Nanobody variants against a NIPSNAP family protein

The nanobody covers a mostly helical surface of a NIPSNAP family protein from Verrucomicrobiota. Glutamates and arginines lie there among leucines, a tyrosine and a methionine, and a nearby strand adds another arginine.

Target sequence: MIYHCIRYTIDPHKLGDFEAYARRWMEGGIIRRCGGKPLGYFLPKKGLGGADNIALALIGFENLTAYEAYREKLMSDLEARENLAHAEKSRCILVEDRSWFSHLGEEGK

Starting nanobody: QLQLVESGGGLVQAGGSMRLSCAASRNLNNFFLGWHRQAPGKQRELVAKILLVTTKYADSVKGRFTISRDNTKNTVYLQMNSLKVEDTAVYYCAAEDLWTLTEYWGQGTQVTVSS

The two are predicted to dock like this:
């Protein structure tokens, strides 16, 4: 398993727009029907110290070939395209940083 | 925005070889890349596509054409061998942005294969 991580820097005045965007990815089943295995979206929690406008998304894939298939399916998924268009129109996302991870678990995962 | 500029087209005799290049205005790491062609009076068709680790080819060009990329030079290539008159077309470079799901196209380069 490899994990694609997206670190979002969100316009602090538009956190609600970002939450709506993230909710459509997770609750709409878009990621799973396109072949992704989401760990989830992790939304900012205010007032605990540190940054209040950072979110993470973590999506698992068996390998890079599975990821390629996932991206091709997203290109033809109308709900995925609509959700991306909504985020673009609201301008809620200032930066997207994308990285790949392998998982190191505590109990032999 | 991504800008794509094709080069390397021209006139070639049947059986010959030609290499097309497509220079991009920025890094291509986050793109699927491809070559399409449009012959006179025909619809544009996919010729070759290079993903992250896989490549795809139209049946009509398998074994004769090879797509490749050099991300350090922001360039995608199409090596065309054993050219046929039927390969005569305008060849277009295309890129698909994985993050925005946006397609970008070059202006095209003419390839003419003479018998």
């Amino acid at each position: 398993m490899i994990y694609h991580c997206i670190r979002y820097t969100i316009d602090p005045h538009k956190l609600g727009d970002f939450e709506a965007y993230a909710r459509r990815w997770m609750e709409g089943g878009i990621i799973r029907r396109c072949g992704g295995k989401p760990l989830g979206y992790f939304l900012p929690k205010k007032g605990l110290g540190g940054a209040d406008n950072i979110a993470l998304a973590l999506i698992g894939f068996e390998n890079l070939t599975a990821y390629e298939a996932y991206r091709e399916k997203l290109m033809s998924d109308l709900e995925a395209r609509e959700n991306l268009a909504h985020a673009e129109k609201s301008r809620c996302i200032l930066v997207e940083d994308r990285s790949w991870f392998s998982h190191l678990g505590e109990e032999g995962k | 925005q991504l800008q794509l500029v094709e080069s390397g087209g021209g006139l070639v005799q049947a059986g010959g070889s030609m290499r097309l290049s497509c220079a991009a205005s920025r890094n291509l790491n986050n793109f699927f890349l491809g070559w399409h062609r449009q012959a006179p009076g025909k619809q544009r068709e996919l010729v070759a596509k290079i993903l992250l680790v896989t490549t795809k080819y139209a049946d009509s060009v398998k074994g004769r054409f090879t797509i490749s990329r050099d991300n350090t030079k922001n360039t995608v290539y199409l090596q065309m061998n054993s050219l046929k008159v039927e390969d005569t077309a305008v060849y277009y470079c295309a890129a698909e942005d994985l993050w925005t799901l946006t397609e970008y196209w070059g202006q095209g380069t003419q390839v003419t294969v003479s018998s």

Residues are numbered sequentially along each chain, not by an antibody scheme. At the start, the binder's CDR2 gathers around target E68 and E72, CDR1 lays F32 against the same helix, and CDR3 reaches target R71, M75, L84 and R98. All structures and outcomes are computed rather than measured, with each change in binding reflecting how a structure predictor rates that variant's interface. Each trial is compared with the parent sequence, the best design so far.

Trial 1. W99D, in CDR3, is disfavored by the calculation. The tryptophan rests against target R71 and R98, whereas the aspartate variant cannot be placed reliably. An acid might seem a natural partner for arginines, but these appear to prefer a broad ring to lie against.

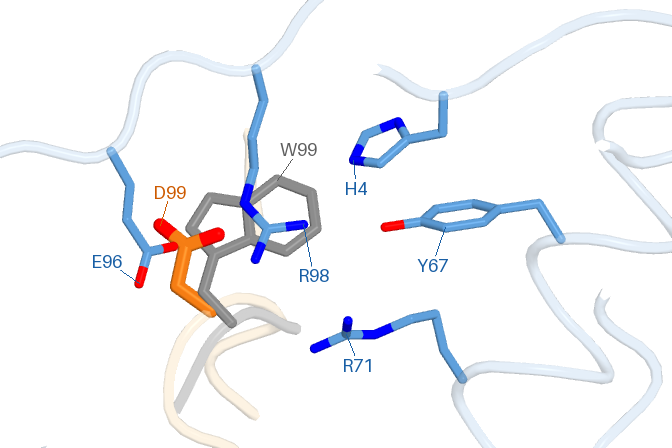
W99D near target R71 and R98, with the old side chain gray, the new one orange and target residues blue. Here and below, any dashes link polar atoms that lie close in one sampled model; only those that persist from model to model count as bonds in the text.

Trial 2. K56R+T102K gives much higher predicted affinity. In CDR2, arginine keeps the salt bridge that K56 makes with target E72. In CDR3, T102 has no steady contact, but lysine forms a salt bridge with target E88. The added charge pair is a plausible contributor, though neither substitution is tested alone. Both enter the parent sequence.

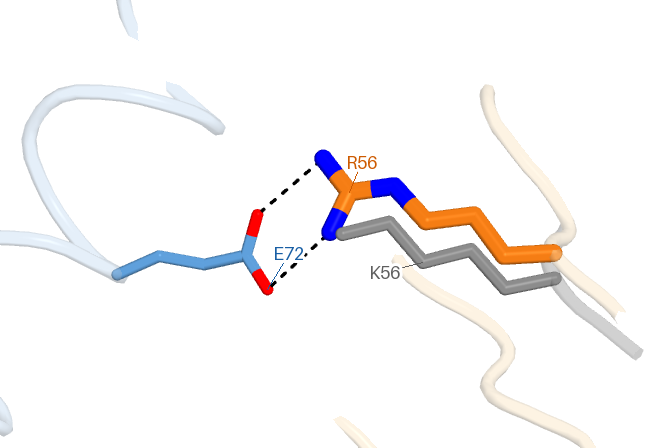
K56R beside target E72.

Trial 3. With L51N+L52Y, predicted affinity falls sharply. Both CDR2 leucines lie against target E68, and L52 also touches target Y67 and hydrogen-bonds to E68 through its backbone. The variant has no dependable binding mode. The polar amide, the bulkier ring or both may spoil the fit, and the leucines stay.

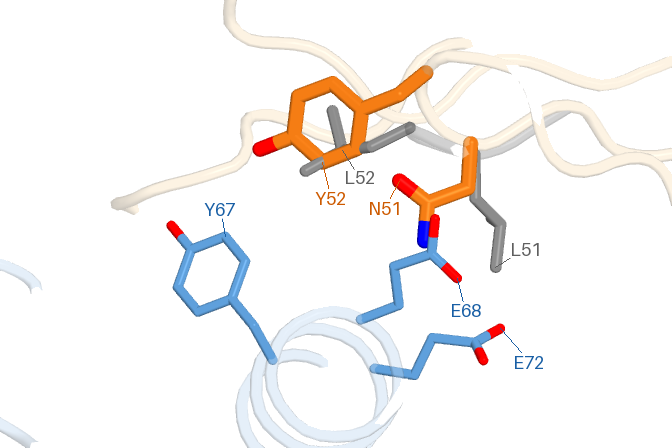
L51N+L52Y laid onto the earlier design's pose, with target Y67, E68 and E72.

Trial 4. The calculation strongly disfavors F32H. This CDR1 phenylalanine sits against target E68, R71 and E72, charged residues whose carbon stems offer a nonpolar surface. With histidine, the binder's placement becomes uncertain. A smaller, more polar ring probably covers those stems poorly.

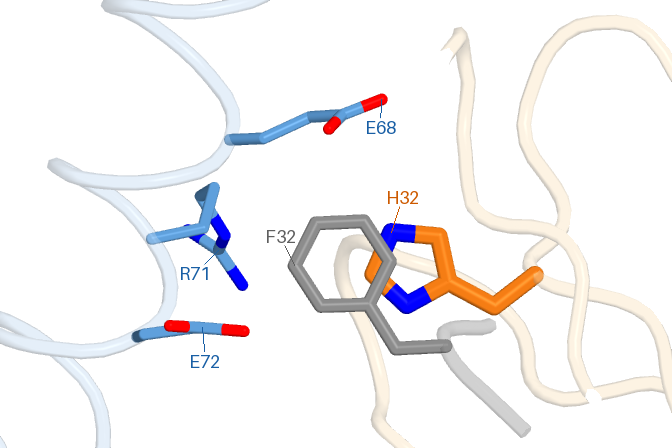
F32H among target E68, R71 and E72.

Trial 5. R56P+L98V has far lower predicted affinity. In the parent sequence, R56 pairs with target E72, while L98 in CDR3 holds target R71 through packing and a backbone hydrogen bond. No reliable complex emerges for the variant. Proline removes a charge and constrains the backbone, and valine shortens the side chain, so either could be responsible.

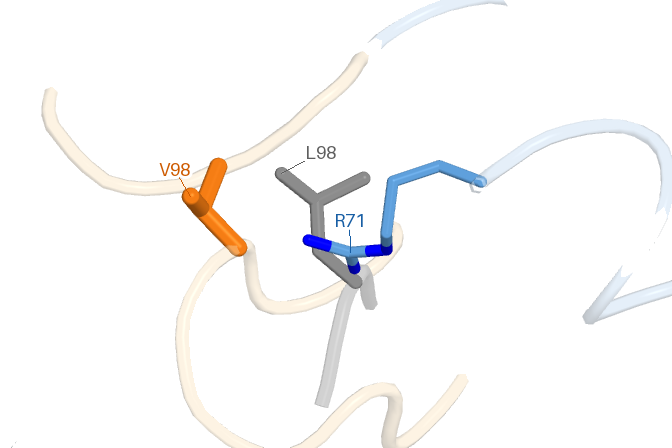
L98V beside target R71.

Trial 6. L52I is favored by the calculation and joins the parent sequence. Like leucine, isoleucine at this CDR2 position lies against target Y67 and E68 and makes a backbone hydrogen bond to E68. The unchanged contacts do not explain the gain, although branching nearer the backbone might steady the loop.

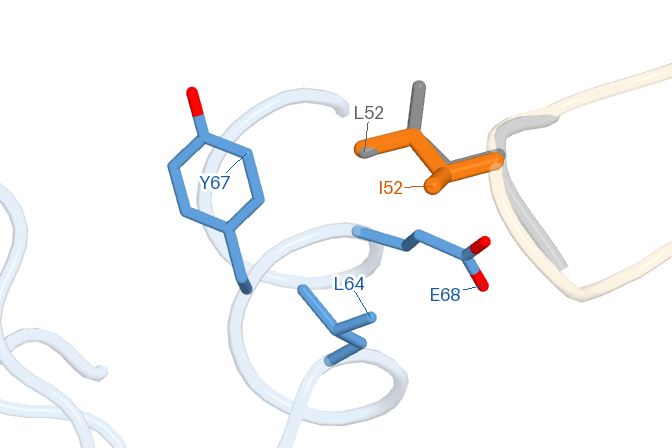
L52I with target L64, Y67 and E68.

Trial 7. L101V lowers predicted affinity greatly. The CDR3 leucine nestles among target L74, M75, A80, R81 and L84, and its backbone hydrogen-bonds to R81. The valine variant finds no convincing position on the target. Valine is also hydrophobic but one carbon shorter, and probably cannot reach far enough into this largely nonpolar patch.

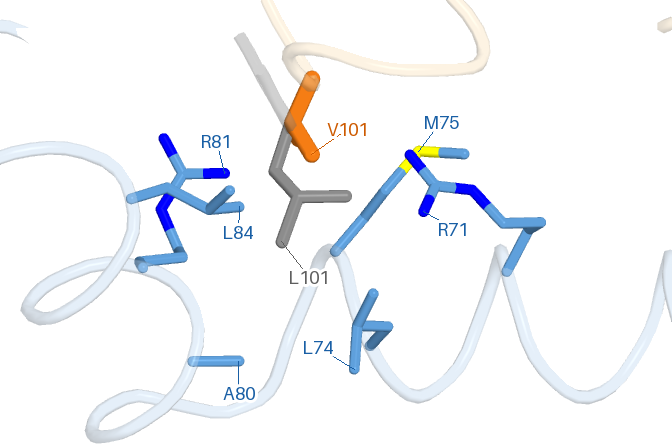
L101V with target L74, M75, A80, R81 and L84.

Trial 8. L51W is heavily disfavored in the calculation. Leucine here in CDR2 rests on target E68, and with tryptophan the modelled complex is unreliable. That modest contact might suggest room to grow, but the result points to a space too tight for a large ring.

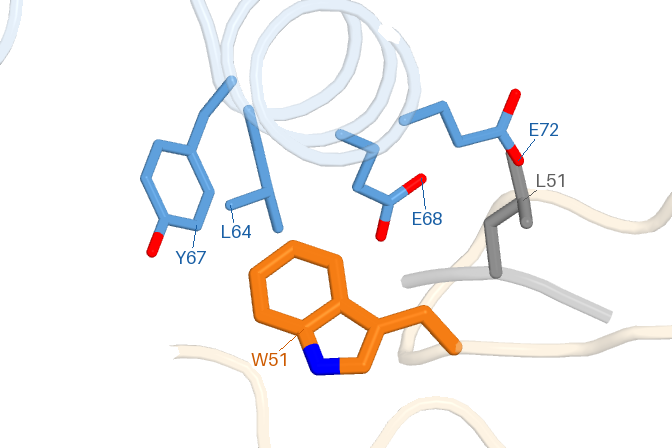
L51W near target L64, Y67, E68 and E72.

Trial 9. For I52H, predicted affinity is much lower. Isoleucine supplies packing against target Y67 and E68 along with its backbone hydrogen bond, while the histidine variant is too uncertain for contacts to be assigned. Since leucine and isoleucine both serve here, the position seems to want an aliphatic side chain.

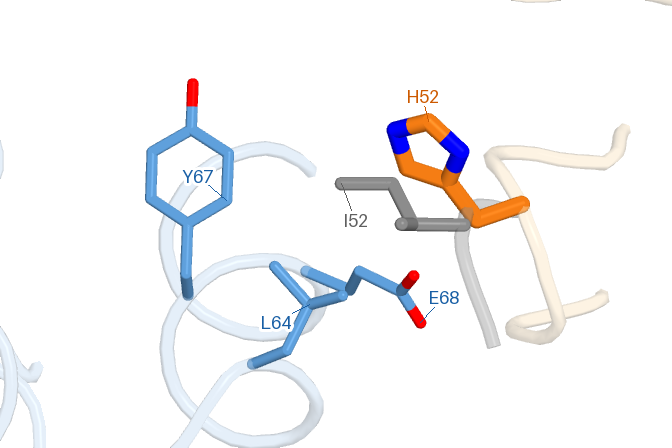
I52H with target L64, Y67 and E68.

Trial 10. The calculation disfavors L101M. Methionine still meets target L74, M75, R81 and L84, but loses the contact with A80 and the backbone hydrogen bond to R81. New contacts elsewhere, from binder F32 and L98 to target M75 and from binder V53 to target T65, do not compensate. Methionine costs less than valine, suggesting that reach matters and that leucine's branched tip fits better still.

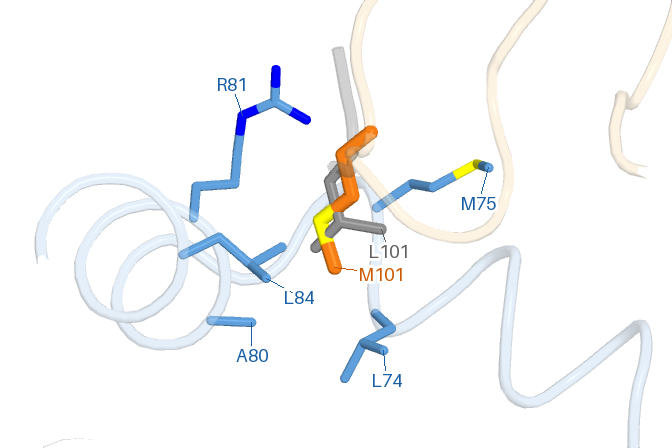
L101M among target L74, M75, A80, R81 and L84.

Trial 11. T54S leaves predicted affinity about the same. Serine keeps both the backbone and side-chain hydrogen bonds from this CDR2 position to target E68. Binder L51 gains contact with target E72, while binder F32 leaves target E68 and binder L101 loses its hydrogen bond to target R81. The hydroxyl appears sufficient without threonine's methyl group, but the parent sequence retains T54.

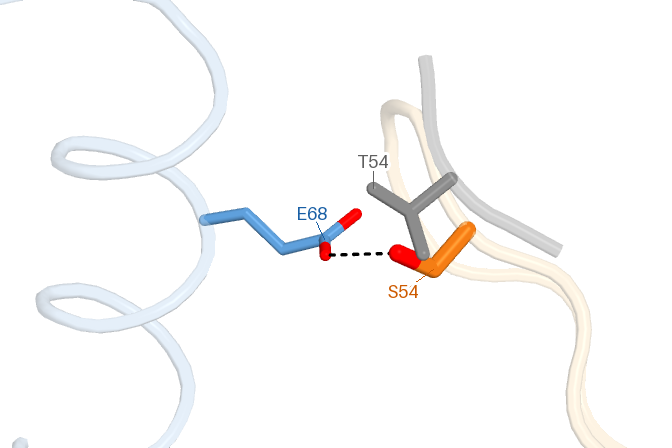
T54S beside target E68.

Trial 12. L51H brings a large drop in predicted affinity. Leucine's packing against target E68 gives way to a complex that cannot be modelled with confidence. Histidine is much smaller than tryptophan yet is also poorly tolerated, so aliphatic shape and character probably matter here as well as size.

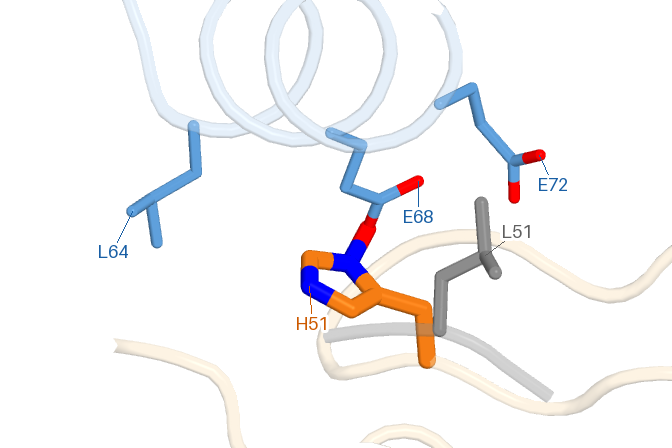
L51H near target L64, E68 and E72.

Trial 13. With R56H, predicted affinity is lower. Arginine forms a salt bridge with target E72, which histidine only grazes. Histidine is shorter and mostly uncharged at neutral pH, so it likely lacks the reach and charge that both lysine and arginine bring to this part of CDR2.

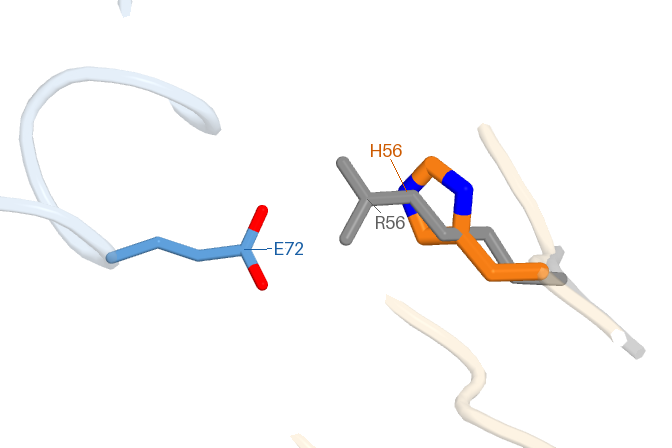
R56H beside target E72.

Trial 14. W99Q is strongly disfavored by the calculation. Glutamine gives up the tryptophan's packing against target R71 and R98 and touches target E96 instead, while binder L51 picks up target E72. Together with W99D, this suggests that smaller polar groups cannot replace an aromatic face next to the arginines.

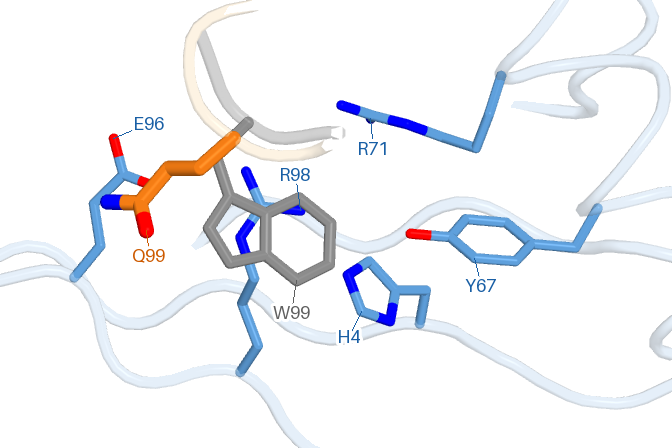
W99Q with target R71, E96 and R98.

Trial 15. F32K sends predicted affinity far lower. The phenylalanine spans target E68, R71 and E72, whereas the lysine variant has no trustworthy placement. Lysine could in principle pair with either glutamate, but as with histidine, losing the nonpolar ring seems to be what counts. Target R71 may also repel the added charge.

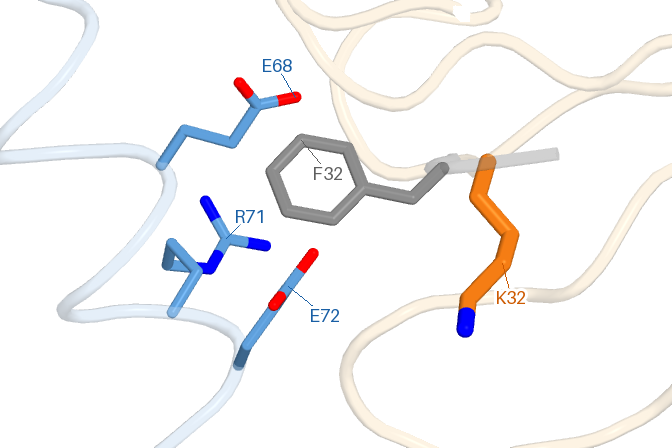
F32K among target E68, R71 and E72.

Trial 16. The calculation disfavors L98I+T100V by a wide margin. In CDR3, I98 keeps the backbone hydrogen bond to target R71 and adds one to target Y67, but loses leucine's packing against R71. T100 only brushes target L84, whereas V100 bonds to R71 through its backbone. Binder E96 gains a salt bridge with R71, and binder L51 and I52 gain target E72 and L64, respectively. Meanwhile, binder F32, I52 and V53 lose target E72, Y67 and L64, in that order. The extra polar bonds apparently do not repay the rearranged packing, and the effects of the two substitutions cannot be separated.

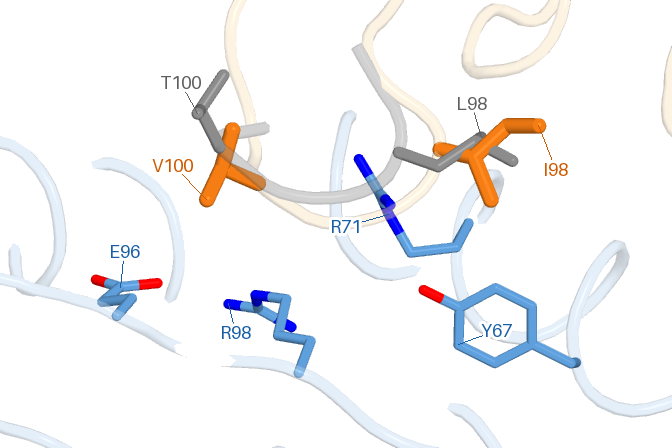
L98I+T100V with the old binder laid onto the new pose, near target Y67, R71, E96 and R98.

Trial 17. L98Y raises predicted affinity and is carried forward. Tyrosine preserves both the packing and the backbone hydrogen bond with target R71. Binder F32 trades target E68 for M75, binder L51 and V53 gain target E72 and T65, respectively, and binder W99 loses target R71. An aromatic ring may suit the arginine better than leucine does, though the shifts elsewhere could also contribute.

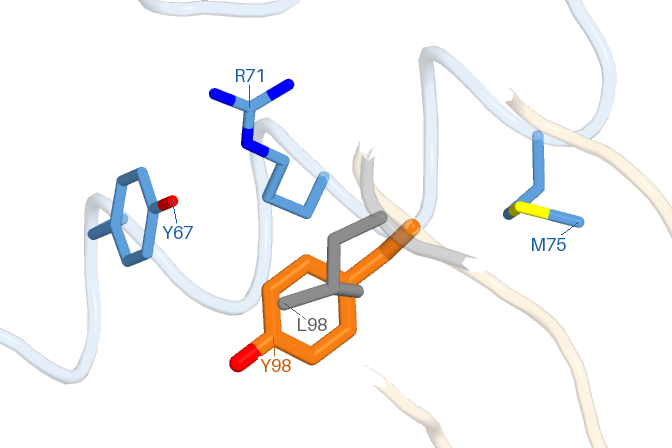
L98Y with target Y67, R71 and M75.

The best design overall carries L52I+K56R+L98Y+T102K. Its interface is confidently modelled, and its predicted affinity is far higher than that of the start.

Final sequence: QLQLVESGGGLVQAGGSMRLSCAASRNLNNFFLGWHRQAPGKQRELVAKILIVTTRYADSVKGRFTISRDNTKNTVYLQMNSLKVEDTAVYYCAAEDYWTLKEYWGQGTQVTVSS

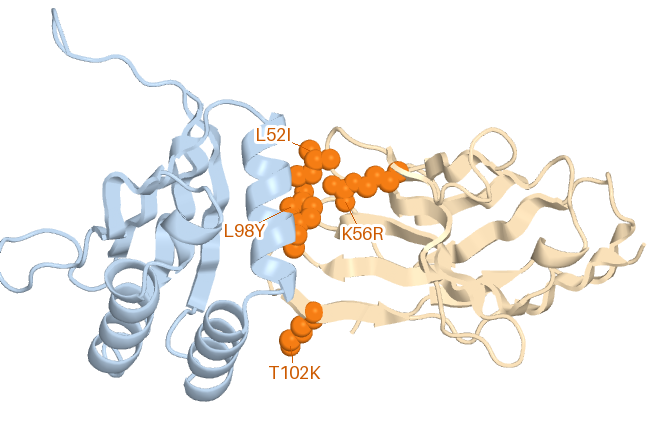
The whole final complex, with the target pale blue, the binder pale orange and side chains that differ from the start as orange spheres.

The predictions favor a binder that lays nonpolar side chains along this charged surface. They prefer phenylalanine at 32 against target R71, E72 and M75, tyrosine at 98 against target R71, and tryptophan at 99 against target R98. Aliphatic shape matters too, with leucine at 51 and isoleucine at 52 beside target E68, and leucine at 101 in the patch around target L74, M75 and L84.

Polar contacts frame that packing. The binder's backbone at 52 to 54 hydrogen-bonds to target E68, as does either threonine's or serine's hydroxyl at 54. In the favored design, long basic side chains at 49 and 56 pair with target E72, and lysine at 102 pairs with target E88, although 49 is never varied and 102 never alone.

The predictions argue against polar or charged replacements at 32, 51, 52 and 99, a bulky ring at 51, histidine at 56, and valine or methionine at 101. They also caution against adding hydrogen bonds or salt bridges at the expense of established packing.